# An antibody Fv against an AsnC family regulator

The surface this binder covers on its target, an AsnC family transcriptional regulator from the Terrabacteria group, runs from a greasy helical patch through a loop to a strand with an acidic end. Every structure and outcome here reflects how a prediction model sees the interface, and none comes from the bench.

Target: MAVTAVVLLKLEPGKARQAIQRIGRVVGVREAHVITGPWDGICMAEARDLSALGSLVISKIQRVDGVEDTLTCLVV

Starting Fv: VH: QVQLKESGPGILQPSQTLSLTCSFSGFDSSFLSEGVSWIRQPSGKGLEWLAHINLFDNEAYNPSLKSRLKISKDTSNNQVFLKITSVDTADTATYYCVQKRMRYWGQGTSVTVSS VL: DIVLTQSPGSLAVSLGQRATISCRASESLVDNGRKYLHWYQQKPGQPPKLLIYRASRRASGIPDRFSGSGSRTDFTLTINPVEADDVATYYCQQDDKKPYTFGAGTKLEIK

Folding the sequences together gives this model.
């Protein structure tokens, strides 16, 4: 795998657990968790290249019901 | 605070290339990951989405105008650019750049294509 | 392209009364339970301002007299009570599928 990212998630109140479970099933997502602090969730995403990572975040993770916002941090 | 400002030529003639620049400041870390879109509005008329670009260099264009549009970015200088080739009077409008799923709008730049 | 049809094209409402604006989409704007319909307010000489996102959620700083509802293809913006500051044109917008599209607008006036 060529590119890994940490994706921080803002999750709708009352939907956080369900959203995280759905995100965890997305192909390319290694793990997903509800967390404390200024963000509500976190997941680890892997893709073959930057373009594929963008598609994974935009077309899959962001479209999950309960996901309000994302912040993608590339792992270097 | 996120701030966007458009700049362009004001007036140009048919067949020329319209070059627009969106400059943004007050950057937060999610700004370019959300992407920047260009929207236009002829005076007293509705809104038309033109193009979008994001941090991942994913580009999208309105298919009705795709052959004439090119969006690009310079992230080191916090700028996004739009070019529209072969302009005519139908391209006369106010042009806006927007960020974060159209939550943040610039004030717009007026472009007139005169014969 | 997803066509958004707004009705009415204009309306005049007395101060303190309710205004209702409709937006109908040519195909469903719901994907995985998320609604991809948004409402904007535009006053002359100004850019549009986001009022309601995802059909029913007020943007930051928007008073609660603005509300949105609807699902699938039929969506409604409600302003209750209408105040003088609400004179503007209102647009619906979808970002479910590219190209992103807007309704033609509804002009609200005070009678």
């Amino acid at each position: 795998m060529a590119v890994t990212a940490v994706v921080l998630l803002k999750l709708e109140p009352g939907k956080a657990r369900q959203a995280i479970q759905r995100i965890g099933r997305v192909v390319g997502v290694r793990e997903a968790h509800v967390i404390t602090g200024p963000w509500d969730g976190i997941c680890m995403a892997e893709a073959r290249d930057l373009s594929a990572l963008g598609s994974l975040v935009i077309s899959k993770i962001q479209r999950v019901d309960g996901v309000e916002d994302t912040l993608t941090c590339l792992v270097v | 605070q996120v701030q966007l400002k458009e700049s362009g030529p004001g007036i140009l003639q048919p067949s020329q290339t319209l070059s627009l620049t969106c400059s943004f400041s007050g950057f937060d870390s999610s700004f370019l990951s959300e992407g920047v879109s260009w929207i236009r509005q002829p005076s007293g008329k509705g809104l038309e989405w033109l193009a979008h670009i994001n941090l991942f260099d994913n580009e999208a264009y309105n298919p009705s105008l795709k052959s004439r549009l090119k969006i690009s970015k310079d992230t080191s200088n916090n700028q996004v650019f739009l070019k529209i080739t072969s302009v005519d009077t139908a391209d006369t409008a106010t042009y806006y750049c927007v960020q974060k799923r159209m939550r943040y709008w610039g004030q717009g730049t007026s472009v007139t294509v005169s014969s | 392209d997803i066509v958004l049809t707004q009705s009415p094209g204009s309306l005049a409402v007395s101060l303190g009364q309710r205004a209702t604006i409709s937006c109908r989409a040519s195909e469903s704007l719901v994907d995985n339970g998320r609604k991809y319909l948004h409402w904007y307010q535009q006053k002359p000489g100004q850019p549009p301002k986001l009022l309601i996102y995802r059909a029913s959620r007020r943007a930051s700083g928007i008073p609660d007299r603005f509300s949105g509802s609807g699902s699938r293809t039929d969506f409604t913006l409600t302003i209750n009570p209408v105040e003088a500051d609400d004179v503007a044109t209102y647009y619906c917008q979808q970002d479910d599928k590219k190209p992103y599209t807007f309704g033609a607008g509804t002009k609200l006036e005070i009678k």

Binder residues are marked HC (heavy chain) or LC (light chain) and numbered sequentially along each chain, not by an antibody scheme. Unmarked residues are the target's.

At the start, HC F56 lies on the helical patch, HC K100 and HC R101 pair with D69, and the LC loops engage R63, E68 and the backbone between them.

## CDR-H1 and the target strand

Step 1 mutates E to S at HC position 34 in CDR-H1, where the glutamate sits near the like charge of D69. Carrying this mutation, the binder is predicted to bind worse than the starting design. It has no reliable pose, so the contacts cannot explain why removing an apparent repulsion fails to help.

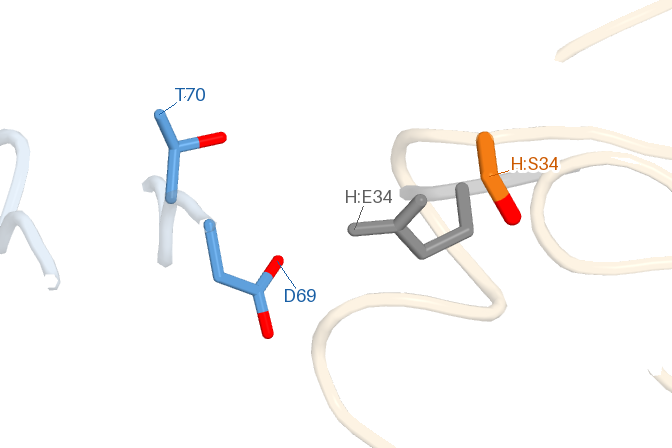
E to S at HC position 34 near D69 and T70, with the old side chain gray, the new one orange and target residues blue. Here and below, any dashes link polar atoms that lie close in one sampled model; the description keeps to bonds found in a majority of the models.

Step 2 mutates S to D at neighboring HC position 33, whose serine makes no lasting contact. Following this change, the target is predicted to be bound far better. The aspartate hydrogen-bonds to T70 and T72, including the T72 backbone, and packs against L71 and T72, while HC N58 reaches the S51 backbone. A short carboxylate probably suits the strand's hydroxyl and amide donors. This becomes the current lead.

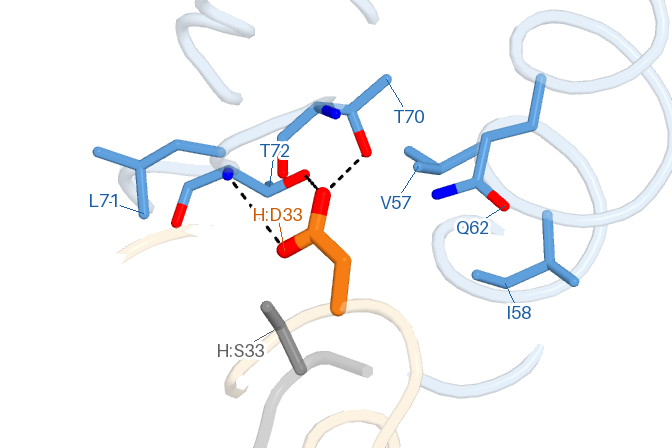
S to D at HC position 33, with T70, L71 and T72.

Step 3 pairs S to R at HC position 29, which rests on L71, with D to S at HC position 33, the partner of T70 and T72. For this variant, the modelled interface binds far worse than the current lead's. The arginine still touches L71, but the serine only grazes the target. The lost aspartate hydrogen bonds are the likely cause.

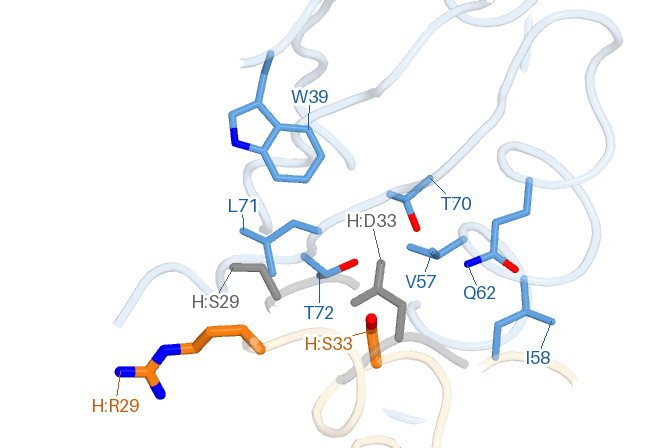
D to S at HC position 33 and S to R at HC position 29, with T70, L71 and T72.

## CDR-H2 and the helical patch

Step 4 mutates F to E at HC position 56, which covers L50, L53, G54, V57, I58 and T72, and Y to F at LC position 36, which packs and hydrogen-bonds with R63. The pair is expected to weaken the complex greatly. No dependable pose emerges. A charge on a greasy patch and a missing hydroxyl could both be costly.

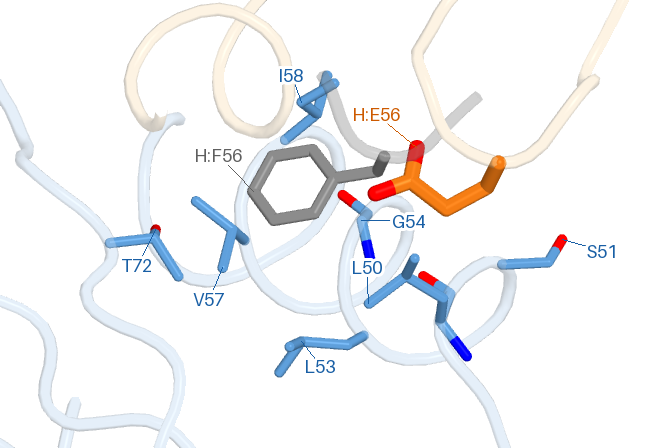
F to E at HC position 56, with L50, L53, G54 and I58.

Step 5 mutates F to Y at the same HC position 56 and K to N at HC position 100, the CDR-H3 lysine paired with D69. With both, the binder is predicted to bind worse than the current lead. The tyrosine keeps much of the packing and hydrogen-bonds to T72, but the asparagine finds no partner and CDR-H1 loses packing on the strand. The missing salt bridge may contribute.

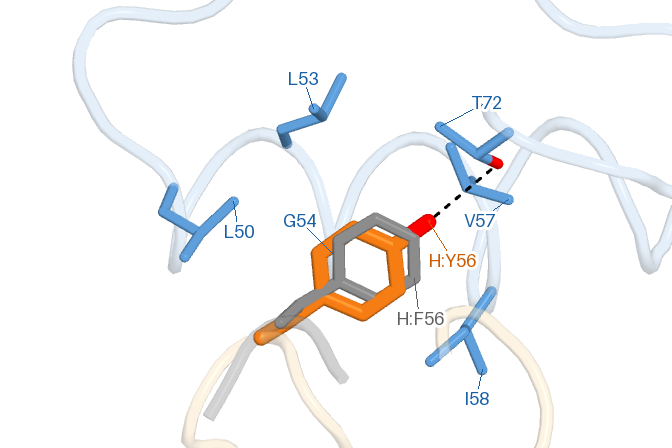
F to Y at HC position 56, with L50, L53, G54 and T72.

## Around T70 and T72

Step 6 mutates S to T at HC position 30, which only brushes D69 and T70. After this, the target should be bound about as well as before, by prediction. The threonine packs on D69, apparently too minor a contact to matter, and is not kept.

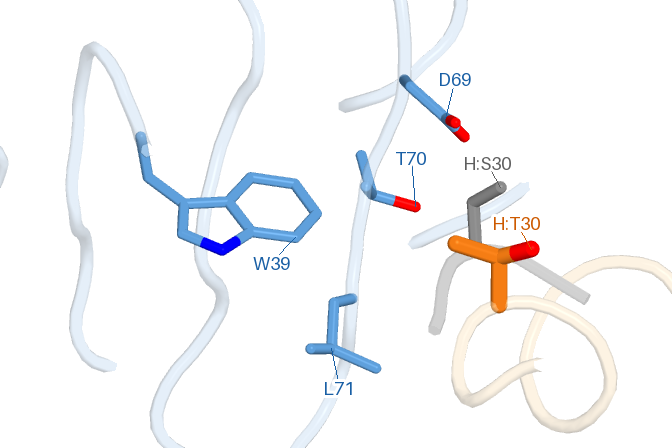
S to T at HC position 30, with D69 and T70.

Step 7 mutates D to T at HC position 33, where the aspartate bonds to T70 and T72. The threonine variant's computed interface binds far worse. Packing on T72 survives, but the hydrogen bonds go, as does some packing by HC S29 and HC F56. A hydroxyl seems a poor substitute for the carboxylate.

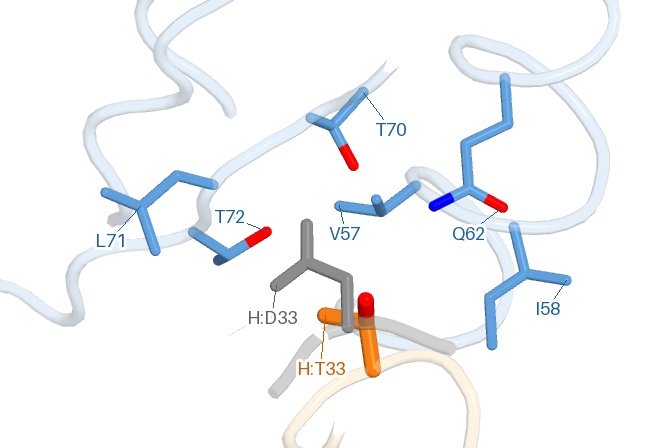
D to T at HC position 33, with T70, L71 and T72.

## The light chain, from Q62 to E68

Step 8 mutates N to Y at HC position 54, which grazes I58; R to H at LC position 54, which forms a salt bridge with E68; and Y to W at LC position 100, which has no stable contact. Together they are expected to strengthen the complex. HC Y54 packs on I58, while neither new LC residue holds a contact. HC L55 gains T72, HC F56 trades V57 and I58 for L74, HC N58 releases S51, and LC Y53 hydrogen-bonds to E68. Better coverage of the helix is plausible, though no mutation can be credited alone. All three enter the current lead.

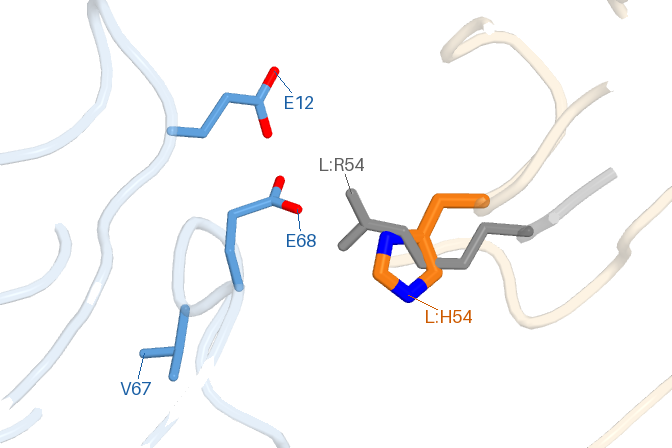
R to H at LC position 54, with E12, V67 and E68.

Step 9 mutates R to Y at LC position 34, the CDR-L1 arginine that hydrogen-bonds to the backbone of Q62, V64 and V67, and Y to L at LC position 53, the framework partner of E68. Carrying these, the binder is predicted to bind far worse. The model cannot place it with confidence, perhaps because both polar attachments are removed.

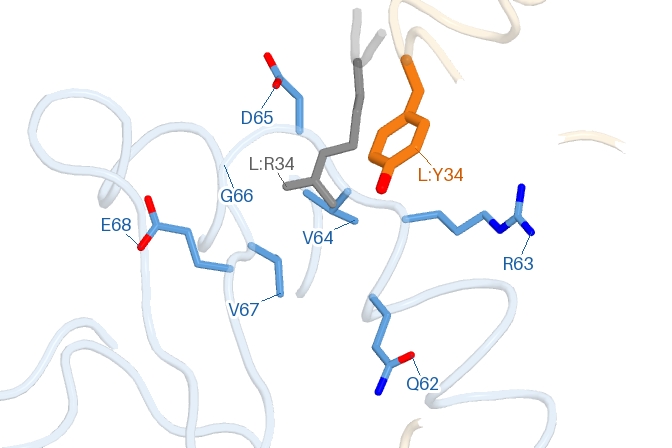
R to Y at LC position 34, with Q62, V64 and V67.

Step 10 takes R to Y at LC position 34, on that same backbone, with F to I at HC position 56, on the helical patch, and D to R at LC position 96, which pairs with R63. Following these mutations, predicted binding is far worse than the current lead's. The pose is again uncertain. An arginine facing R63 would be repulsive, but the effects cannot be separated.

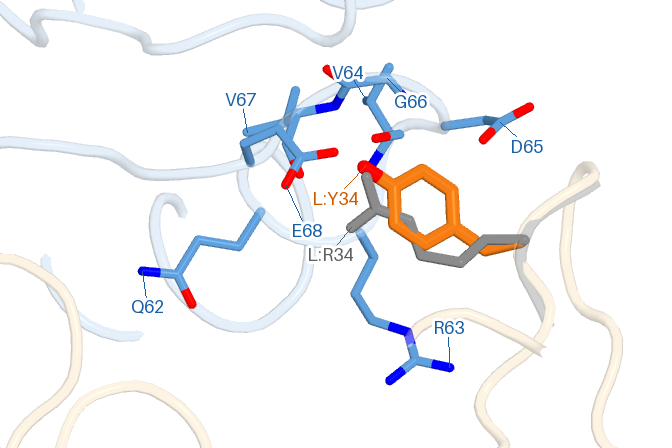
R to Y at LC position 34, laid onto the earlier design's pose, with Q62, V64 and V67.

## The strand and the loop before it

Step 11 mutates S to R at HC position 29, which now rests on W39. For this variant, the modelled interface binds about the same. The arginine just reaches L71, HC D33 gains a backbone hydrogen bond with Q62, and HC L55 loses T72. The mutation is not kept, but its neutrality suggests that the loss in step 3 came from HC position 33.

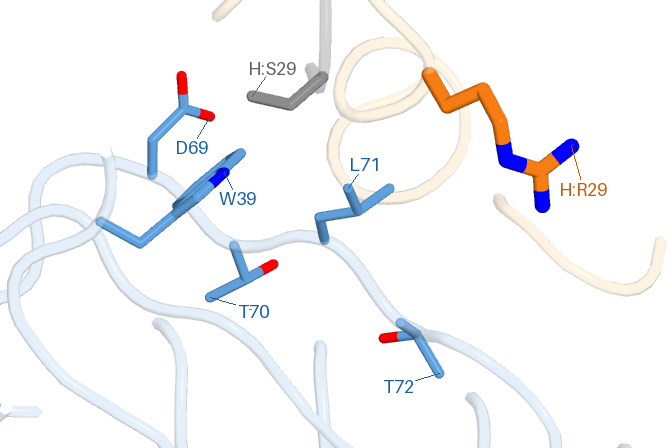
S to R at HC position 29, with W39 and L71.

Step 12 mutates R to A at LC position 34, the partner of the Q62, V64 and V67 backbone. This is expected to weaken the complex severely. Alanine merely touches D65. Arginine's long reach and ability to donate to several carbonyls at once probably explain its value here.

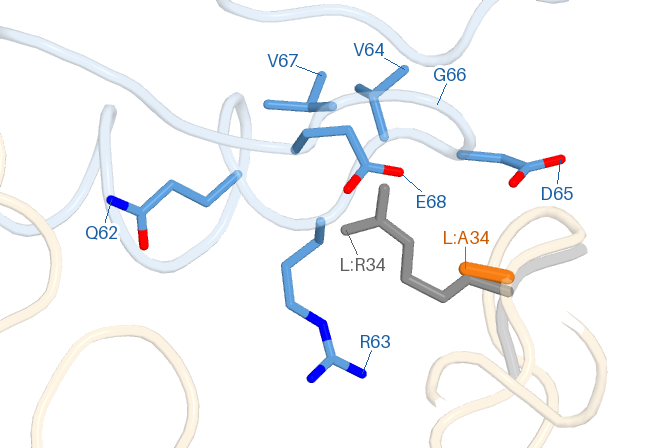
R to A at LC position 34, with Q62, V64, D65 and V67.

Step 13 mutates D to Y at HC position 33, which bonds and packs along T70 to T72. With tyrosine there, the binder is predicted to bind far worse. No convincing pose is found, and the ring probably cannot reproduce the carboxylate's close hydrogen bonding.

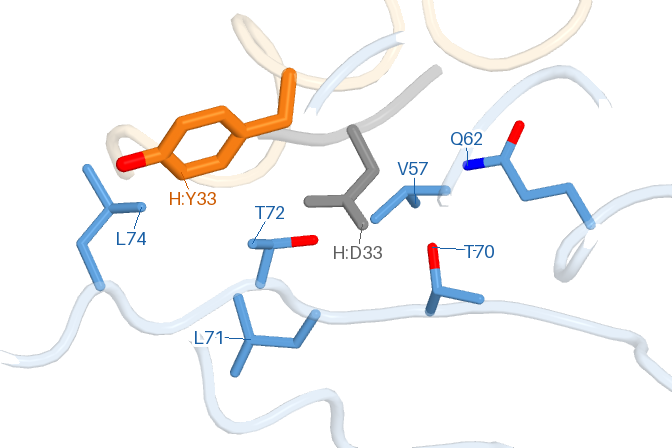
D to Y at HC position 33, with T70, L71 and T72.

## The heavy chain across helix and strand

Step 14 mutates F to Y at HC position 56, on L50, L53, G54, T72 and L74, and K to E at HC position 100, paired with D69. After these changes, the target is predicted to be bound worse. The tyrosine retains the leucines, while the glutamate puts a like charge beside D69. As in step 5, the lysine's loss is suspect but confounded with the tyrosine.

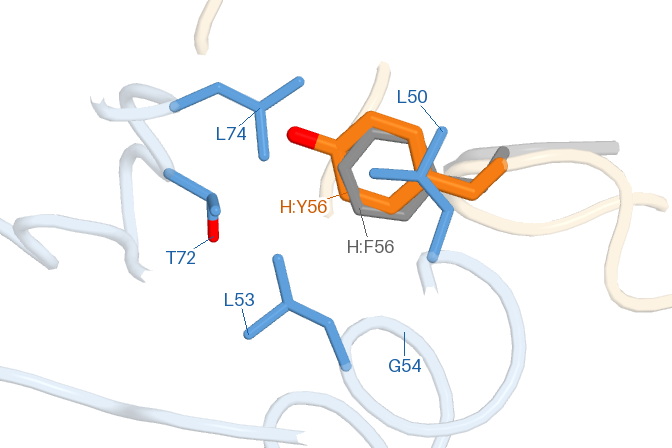
F to Y at HC position 56, with L50, L53 and L74.

Step 15 mutates D to F at HC position 33, on the strand, and F to I at HC position 56, on the helical patch. This variant's computed interface binds far worse. The binder shifts: HC F33 lies on L53, G54, V57 and T72, and HC I56 touches only G54. The relocated ring apparently cannot replace the strand hydrogen bonds and the original packing.

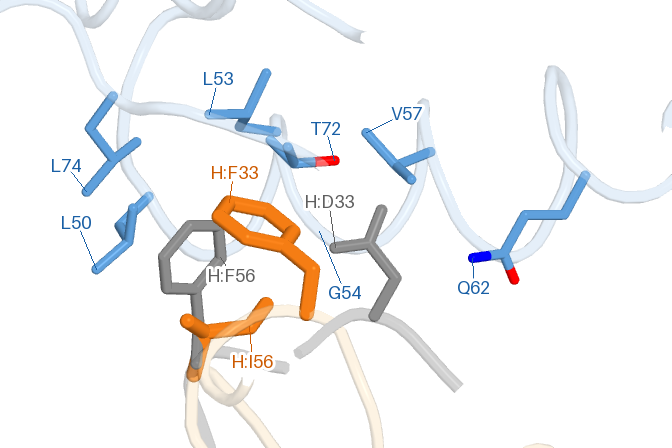
D to F at HC position 33 and F to I at HC position 56, with L53, G54, V57 and T72.

Step 16 mutates E to S at HC position 34, still near the like charge of D69, and N to I at HC position 58, which skims S51, G54 and S55. The pair is expected to strengthen the complex. The isoleucine packs on G54 and I58, the serine makes only glancing contact, and HC K100 now packs against D69. Added hydrophobic contact may be responsible. The serine fared worse alone in step 1, so any benefit from it would depend on context. Both join the current lead.

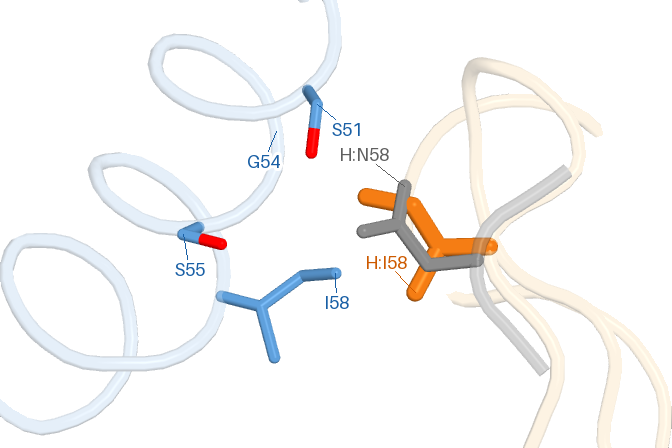
N to I at HC position 58, with S51, G54, S55 and I58.

## CDR-L2 and E68

Step 17 mutates H to R at LC position 54 and K to Y at LC position 98, neither of which holds a target contact. Carrying them, the binder is predicted to bind much like the current lead. The arginine recovers its E68 salt bridge, the tyrosine finds no partner, and HC K100 loses its packing on D69. The bridge may add little because LC R57 already pairs with E68. Neither mutation is kept.

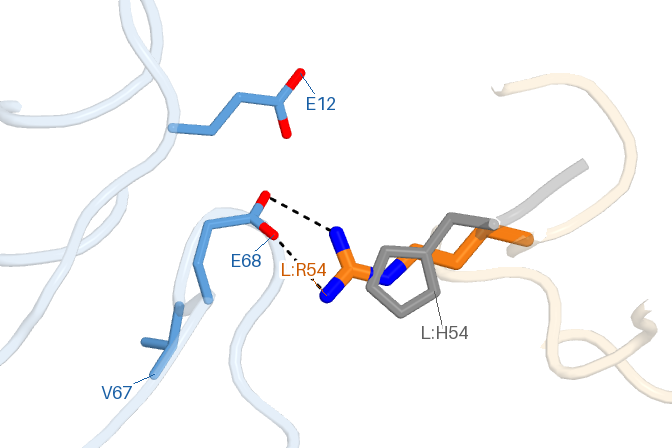
H to R at LC position 54, with E12, V67 and E68.

## What the target wants

The best design is the one from step 16. It carries HC D33, HC S34, HC Y54, HC I58, LC H54 and LC W100, has a confidently modelled interface, and is predicted to bind far better than the start.

Its sequence: VH: QVQLKESGPGILQPSQTLSLTCSFSGFDSSFLDSGVSWIRQPSGKGLEWLAHIYLFDIEAYNPSLKSRLKISKDTSNNQVFLKITSVDTADTATYYCVQKRMRYWGQGTSVTVSS VL: DIVLTQSPGSLAVSLGQRATISCRASESLVDNGRKYLHWYQQKPGQPPKLLIYHASRRASGIPDRFSGSGSRTDFTLTINPVEADDVATYYCQQDDKKPWTFGAGTKLEIK

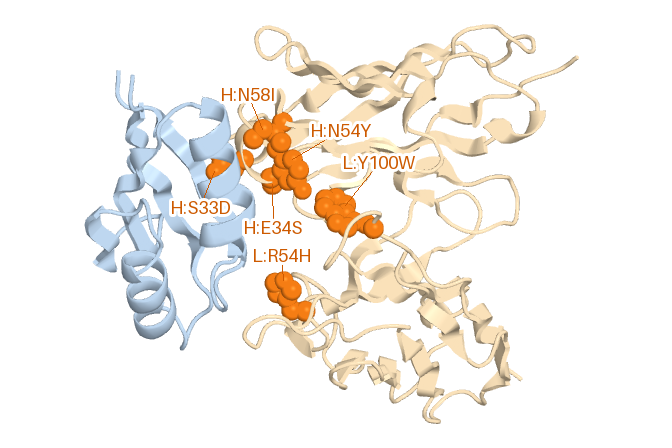
The final complex, target pale blue and binder pale orange, with side chains that differ from the start as orange spheres.

The predictions most clearly favor aspartate at HC position 33, for the T70 to T72 strand, and arginine at LC position 34, for the backbone from Q62 to V67. Small or aromatic replacements fare far worse at both.

They also favor a hydrophobic CDR-H2 over the helix, with HC Y54, HC L55, HC F56 and HC I58, and complementary charges nearby: HC K100 for D69, LC D31 and LC D96 for R63, and LC R57 for E12 and E68. These preferences rest on combined mutations or on contacts alone, so they are less certain.

HC positions 29 and 30 tolerate the changes tried, and a salt bridge from LC position 54 appears optional. The models argue against giving up either main polar anchor and, more tentatively, against putting charge on the greasy patch or reversing the charges that face D69 and R63.